A tryptophan in a loop of the DUF488 domain-containing protein from a Clostridiaceae bacterium is the most distinctive residue of this binding site. Its broad ring lies among methionine, proline and other aromatic side chains, with charged residues nearby. The binder is a 75-residue minibinder with three helices.

Target sequence: MITTSYMANYRKFGNRTPVCIMRWKPKYFDGIYFSSLAPSSENLSSYKDGRISFGTFHDDMLKQLEVLNPREVLHQLEQLGSDIVLLCTCKDYEHCHRKIVADWLSKELNIEIKEL

Starting binder: GSSLEVTPEMIAEAREIVEPFIEEYREIRERKAAGGELSPEERAALLELADMDDEEILEAFFAYQLAVLLRRQQQ

Predicted starting complex, target first:
Amino acid sequence: MITTSYMANYRKFGNRTPVCIMRWKPKYFDGIYFSSLAPSSENLSSYKDGRISFGTFHDDMLKQLEVLNPREVLHQLEQLGSDIVLLCTCKDYEHCHRKIVADWLSKELNIEIKEL
Amino acid sequence: GSSLEVTPEMIAEAREIVEPFIEEYREIRERKAAGGELSPEERAALLELADMDDEEILEAFFAYQLAVLLRRQQQ
């Protein structure tokens, strides 16, 4: 089962495998990252600098995701654990790429992914 | 609500793992302010964490590391 959350919400994770979907991976960090689900540096900077709307960020993120095979992504996530939580730092789910990822997987695979 | 079942040993371990990451971020930020070069990954750190102060960043990474340690304990 795949869920989403933000890192500070850890009391809700239970036995779920935490998987970070941020672009930055600290040099010696031993956590699990799934970097193909993180936004490109260009898309991230355009949105964070206010040069594009969230709608444009969303569309650009979807273009990035569309080169991936959603079945293969699900298979790779399931190899990390039976229950997954996809994480970033932003508390505002409605304006976070983790929602875009969740909606994409839900639609392509006909599964439900909830925010914790 | 539920209580988090976190031991003092897990807290100490999580701190020892996370504090180098916070120092890495601070060095990246200082190098950018001094006009230094950043790799694409270092630039992403600044962009992804730009709206957070150091305490918020520490909390987020500490919380993530605690979740990793709790998962290992339950395996």

All structures and outcomes here are computed rather than measured, so each comparison is a prediction about binding. At the start, the binder's first two helices flank target Trp24, while the third lays Tyr64 against target Pro18, Cys20, Phe29, Gly31 and Leu87. Each step mutates the parent, meaning the best design so far.

## Step 1: Position 68

V68A, in helix 3, scores level with the parent. Valine only grazes target Pro18, and the smaller alanine does the same, so the trimmed methyl groups appear to contribute little. Val68 stays.

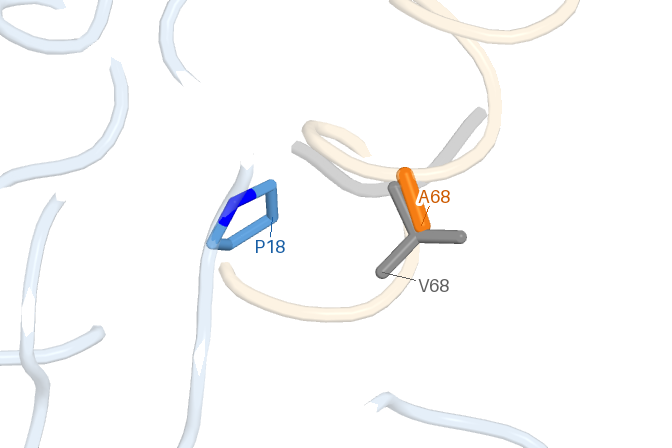
V68A beside target Pro18, with the old side chain gray, the new one orange and target residues blue. The close-ups each come from a single predicted structure, whose polar contacts are dashed; the text counts only contacts that most of the models share.

## Step 2: Position 63

A63V also leaves the standing about the same. Both side chains rest against target Tyr10 from helix 3. There seems to be room for a branched residue, but it finds no new partner, and alanine is retained.

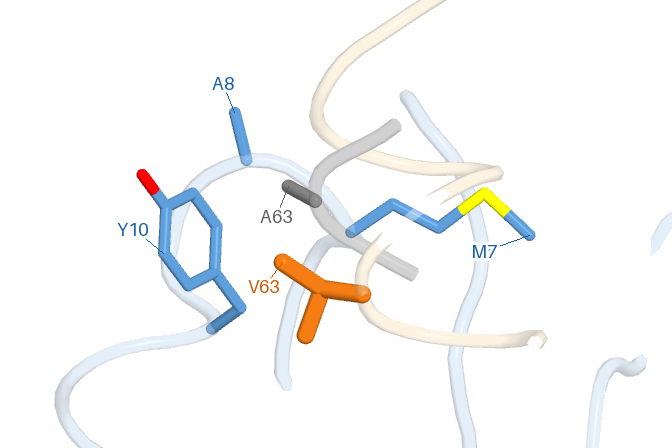
A63V with target Met7, Ala8 and Tyr10.

## Step 3: Proline in helix 3

A63P scores far below the parent. Where alanine meets target Tyr10, the variant has no reliably predicted binding arrangement to inspect. Proline lacks the backbone NH needed for helical hydrogen bonding, so it probably distorts the helix that also carries binder Tyr64. The mutation is dropped.

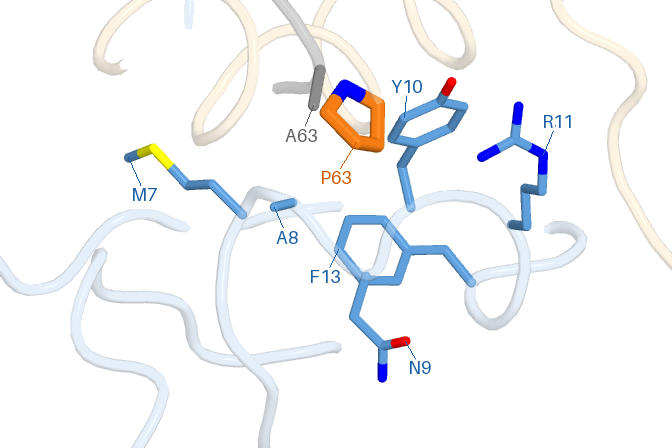
A63P, overlaid on the parent's pose, near target Met7, Tyr10 and Phe13.

## Step 4: Positions 17, 28 and 68

Together, I17Y, I28E and V68F score below the parent and are discarded. In helix 1, Tyr17 turns a faint contact with target Asp30 into hydrogen bonds to the backbone of target Tyr28 and Asp30. Glu28, like the isoleucine before it, only brushes target Trp24. In helix 3, the light touch at position 68 shifts from target Pro18 to Asp30.

Meanwhile, binder Arg72 loses its salt bridge to target Asp30, and binder Glu24 leaves target Trp24. These losses may outweigh the new hydrogen bonds, though no single mutation can be blamed.

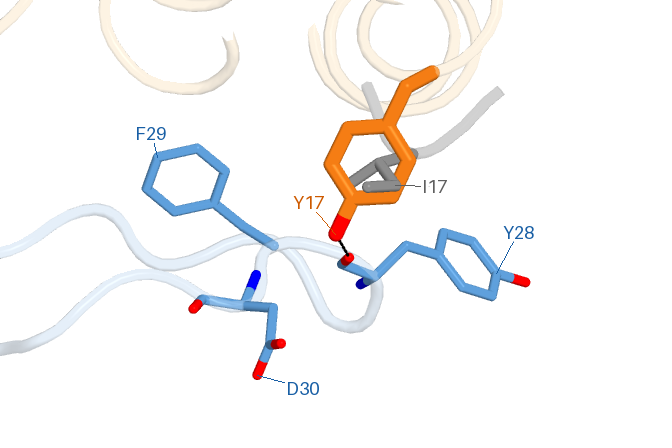
I17Y with target Tyr28, Phe29 and Asp30.

## Step 5: Positions 44, 48 and 59

The combination of A44V, E48L and E59K scores below the parent. In helix 2, Glu48 accepts hydrogen bonds from the backbone of target Arg23 and Trp24. Leucine still contacts target Met22 and Leu44 but has no side-chain oxygen to make those bonds. Position 44 trades target Arg23 for Ser41, and position 59, in helix 3, has no lasting contact with either charge. The lost bonds are a plausible cause, although this step does not isolate them. The parent stands.

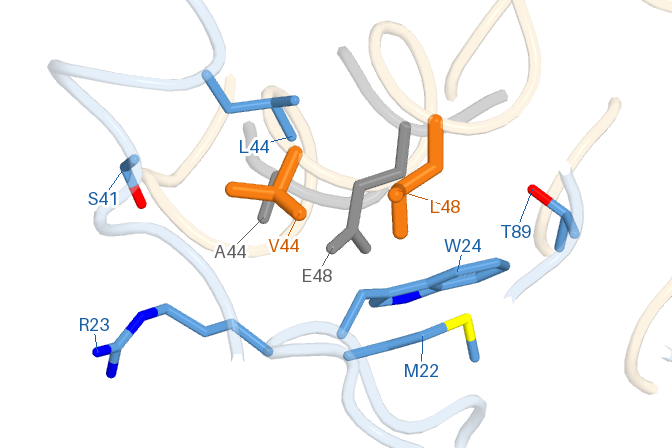
E48L and A44V with target Met22, Arg23, Trp24, Ser41 and Leu44.

## Step 6: Position 48

E48D scores above the parent and replaces it. Aspartate keeps the hydrogen bonds to the backbone of target Arg23 and Trp24 and still lies against Met22 and Arg23, giving up only Leu44. Elsewhere, binder Leu47 reaches target Ser41, binder Glu59 reaches target Ala8, and binder Tyr64 bonds to the backbone of target Cys20. The shorter, less flexible side chain may hold the same carboxylate in place while letting the binder settle closer.

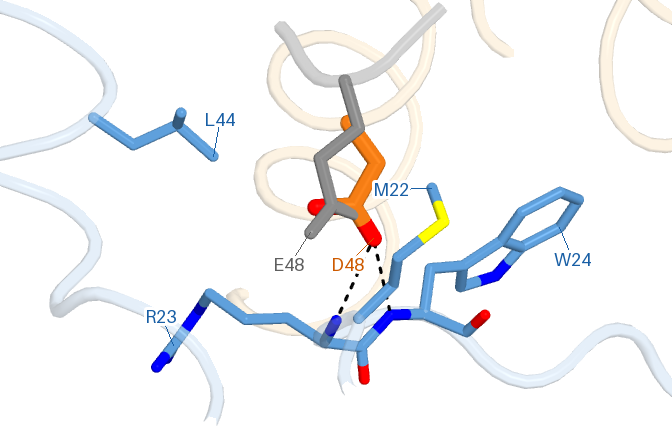
E48D with target Met22, Arg23, Trp24 and Leu44.

## Step 7: Glycine in helix 3

With A63G, the design scores below the parent. Alanine's methyl group now sits against target Ala8 and Tyr10, whereas glycine only skims Met7 and Tyr10. Binder Leu70 also loses target Tyr10. Reduced packing and glycine's weaker preference for helices could both matter in this background, and Ala63 remains.

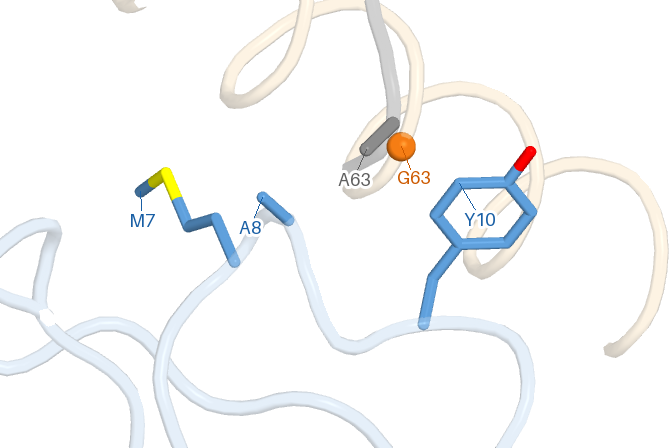
A63G with target Met7, Ala8 and Tyr10.

## Step 8: Positions 49, 65 and 71

L49F, Q65A and R71W jointly score above the parent, and all three carry forward. In helix 2, Phe49 keeps leucine's contact with target Trp24 and adds Met22. In helix 3, Ala65 stays against target Phe29 but gives up glutamine's hydrogen bond to Asp30. Trp71 preserves arginine's hydrogen bond and packing with target Thr17 while spreading onto Pro18 and Ile32.

Tryptophan suits such a patch because it combines a hydrogen-bond donor with a wide nonpolar face. Added aromatic packing probably helps, but the credit belongs to the set.

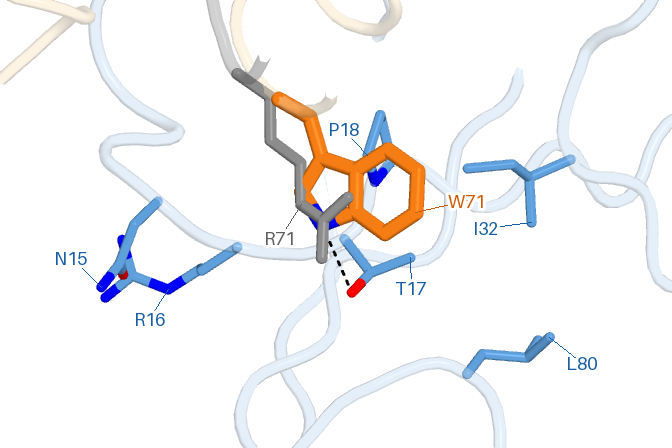
R71W with target Thr17, Pro18 and Ile32 and their neighbors.

## Step 9: Position 71

W71D scores below the parent, so tryptophan stays. Aspartate touches only target Pro18, losing Ile32 and both the packing and the hydrogen bond at Thr17. Binder Tyr64 also loses its bond to the backbone of target Pro18. A short, charged side chain appears to be a poor cover for this largely nonpolar patch.

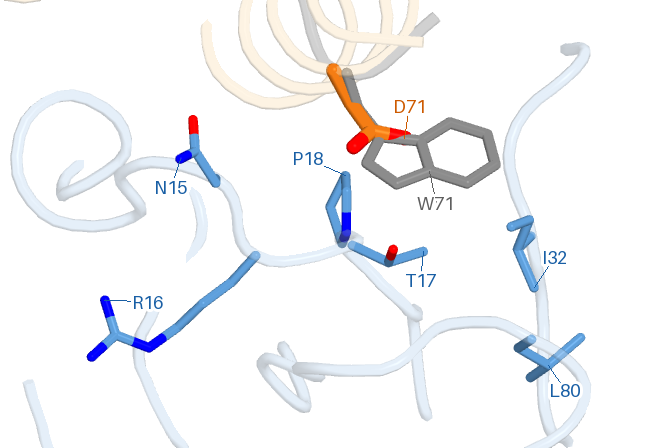
W71D with target Thr17, Pro18 and Ile32 and their neighbors.

## Step 10: Position 60

A60F, in helix 3, scores below the parent and is set aside. Phenylalanine retains alanine's contacts with target Met7 and Thr89 and adds Met22. However, binder Phe61 loses target Met7 and picks up Trp24, while binder Phe21 and Ile28 come away from that tryptophan. The added bulk seems to displace existing packing rather than fill an empty space.

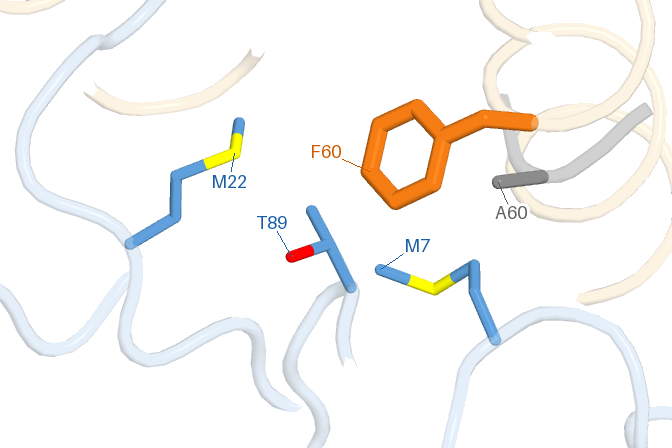
A60F with target Met7, Met22 and Thr89.

## Step 11: Positions 2, 25 and 71

The variant carrying S2I, Y25M and W71L scores below the parent. At the N-terminus, Ile2 just grazes target Gly14, where serine has no regular partner. In helix 1, Met25 fails to keep tyrosine's contact with target Trp24, and binder Glu24 and Ile28 lose that contact too. Leu71 covers target Thr17 and Pro18 but misses Ile32 and cannot make the hydrogen bond. Either aromatic loss could be responsible, and none of the mutations is kept.

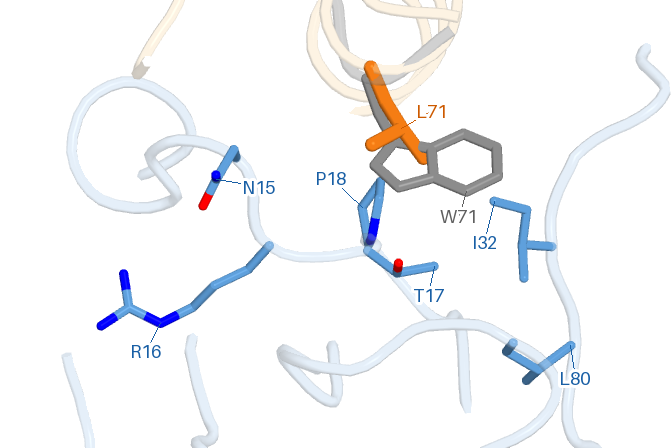
W71L with target Thr17, Pro18 and Ile32 and their neighbors.

## Step 12: Position 3

S3V scores on a par with the parent, which is retained. Neither residue in this N-terminal loop makes a persistent contact with the target, consistent with the neutral result. Some contacts shift elsewhere without a net effect.

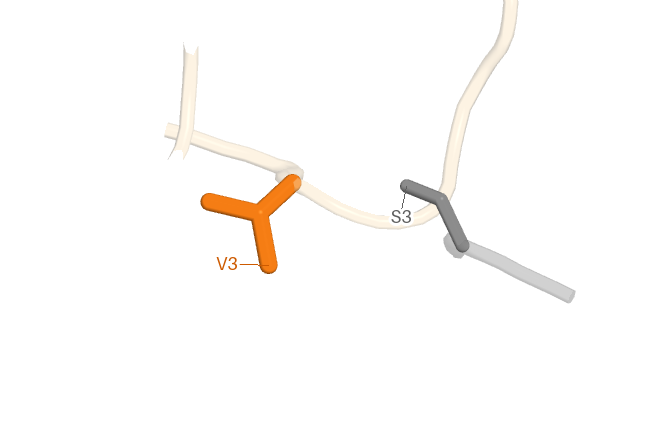
S3V, with the parent overlaid on the variant's pose and no target residue near enough to draw.

## Step 13: Positions 17, 61 and 72

I17V, F61W and R72F together score about the same as the parent. Val17 keeps isoleucine's contact with target Phe29. In helix 3, Trp61 holds target Met7 and Pro26 but loses phenylalanine's contacts with Met22 and Thr89. Phe72 abandons arginine's salt bridge and backbone hydrogen bond to target Asp30.

New contacts, including one between binder Asp51 and target Lys48, may compensate. The Asp30 salt bridge looks dispensable in this combination, but the parent is unchanged.

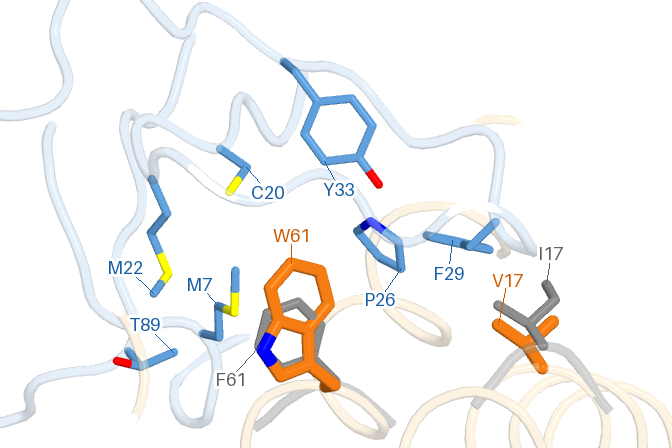
F61W and I17V with target Met7, Met22, Pro26, Phe29 and Thr89.

## Step 14: Position 21

F21L, in helix 1, scores above the parent and is adopted. Leucine keeps phenylalanine's contacts with target Trp24 and Pro26 and adds Phe29. Binder Glu24 regains a hydrogen bond to the backbone of target Lys27, and binder Ala44 meets target Trp24. Replacing the rigid ring may let neighboring residues fit this loop more comfortably.

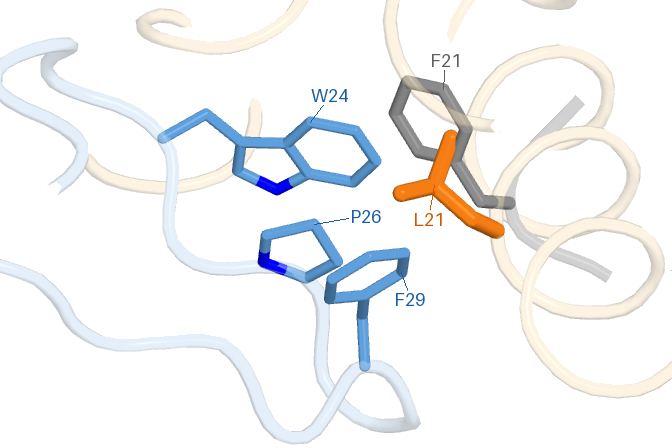
F21L with target Trp24, Pro26 and Phe29.

## Step 15: Positions 21, 41 and 63

Combined, L21Q, E41N and A63G score above the parent and become part of the next one. Gln21 only brushes the target Trp24, Pro26 and Phe29 that leucine lies against, and Gly63 again loosens the contact with target Tyr10. In helix 2, Asn41 replaces glutamate's faint touch on target Trp24 with a hydrogen bond to the backbone of Lys25. Binder Asp48 and Phe49 also gain target Thr89, and binder Phe61 gains target Trp24.

The new hydrogen bond is an appealing explanation, but it is not tested alone. Since A63G by itself scores below its parent in step 7, its presence here does not show that glycine helps.

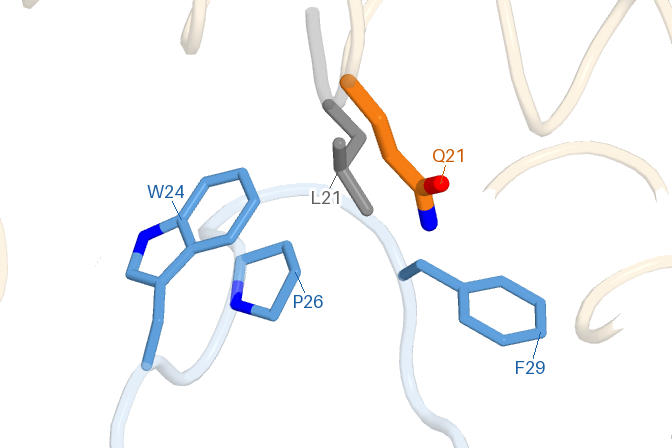
L21Q with target Trp24, Pro26 and Phe29.

## Step 16: Positions 22, 45 and 62

I22M, A45L and F62Y leave the design scoring level with the parent, and are not adopted. Position 22 in helix 1 and position 62 in helix 3 have no consistent target contact before or after. In helix 2, Leu45 meets target Trp24 just as alanine does. Binder Tyr64 gains target Tyr33 while binder Glu24 loses contacts along the Trp24 loop, changes that may offset each other.

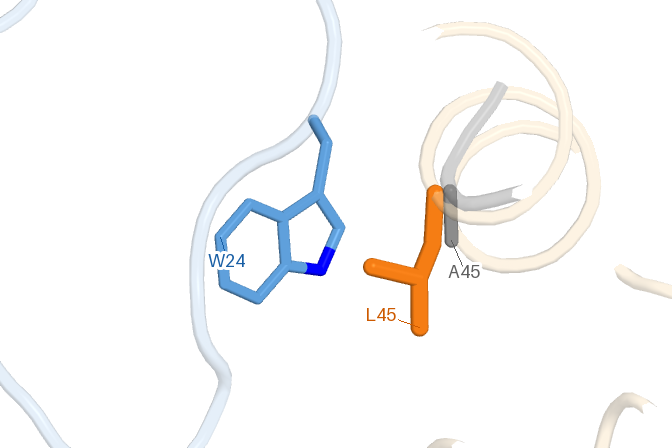
A45L with target Trp24.

## Step 17: Positions 2, 51 and 64

S2R, D51K and Y64E together score far below the parent and are rejected. Position 2 remains without a steady partner. In the loop after helix 2, Lys51 forfeits aspartate's salt bridge to target Lys48, although it touches that residue and bonds to its backbone.

Glu64 keeps target Met7 and Phe29 and bonds to Tyr33, but loses tyrosine's packing with Pro18, Cys20, Gly31 and Leu87 and its backbone hydrogen bonds to Pro18 and Ile32. Putting a charge in this nonpolar pocket is probably the main cost, though the reversed charge at position 51 may contribute.

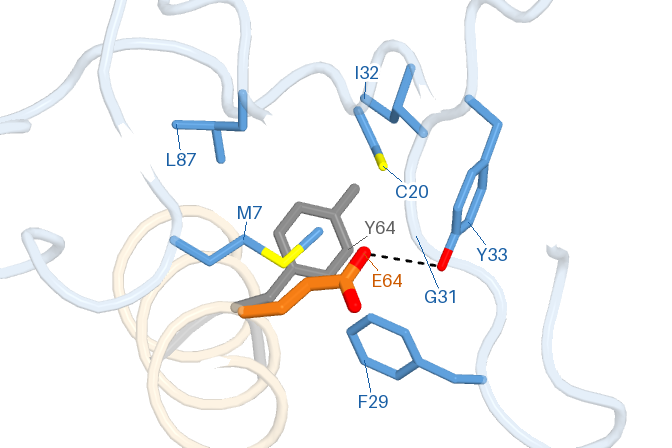
Y64E with target Met7, Cys20, Phe29, Gly31, Ile32, Tyr33 and Leu87.

## What the target favors

The best design comes from step 15. It carries F21Q, E41N, E48D, L49F, A63G, Q65A and R71W, scores far above the start, and has a confidently predicted interface.

Final binder: GSSLEVTPEMIAEAREIVEPQIEEYREIRERKAAGGELSPNERAALLDFADMDDEEILEAFFGYALAVLLWRQQQ

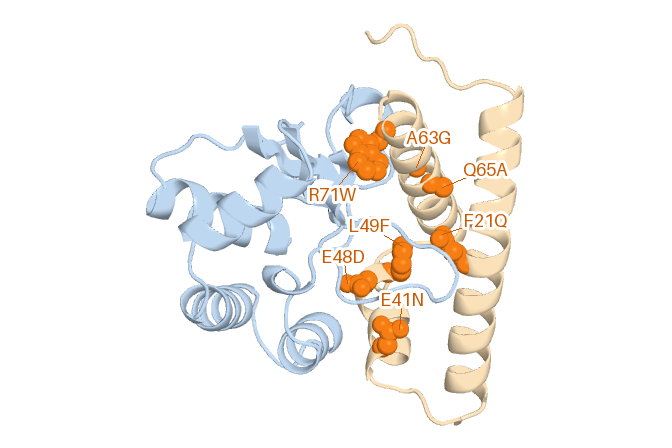
The final complex, with the target pale blue, the binder pale orange and side chains that differ from the start as orange spheres.

The predictions favor aromatic residues that can also hydrogen bond in helix 3: Tyr64 in the pocket around target Cys20 and Phe29, and Trp71 across target Thr17, Pro18 and Ile32. Around target Trp24, they favor packing from binder Tyr25 and Phe49, with polar side chains addressing the loop's backbone. Asp48 has the clearest support in that role, accompanied by Glu24 and Asn41. Binder Asp51 supplies a complementary charge for target Lys48.

Size needs restraint elsewhere: alanine is preferred to phenylalanine at position 60, and leucine to phenylalanine at position 21, where glutamine is also tolerated in combination. The predictions argue against proline at position 63 and an acidic residue at position 71. With less certainty, because other mutations accompany them, they also disfavor a charge at position 64 and a purely nonpolar side chain at position 48.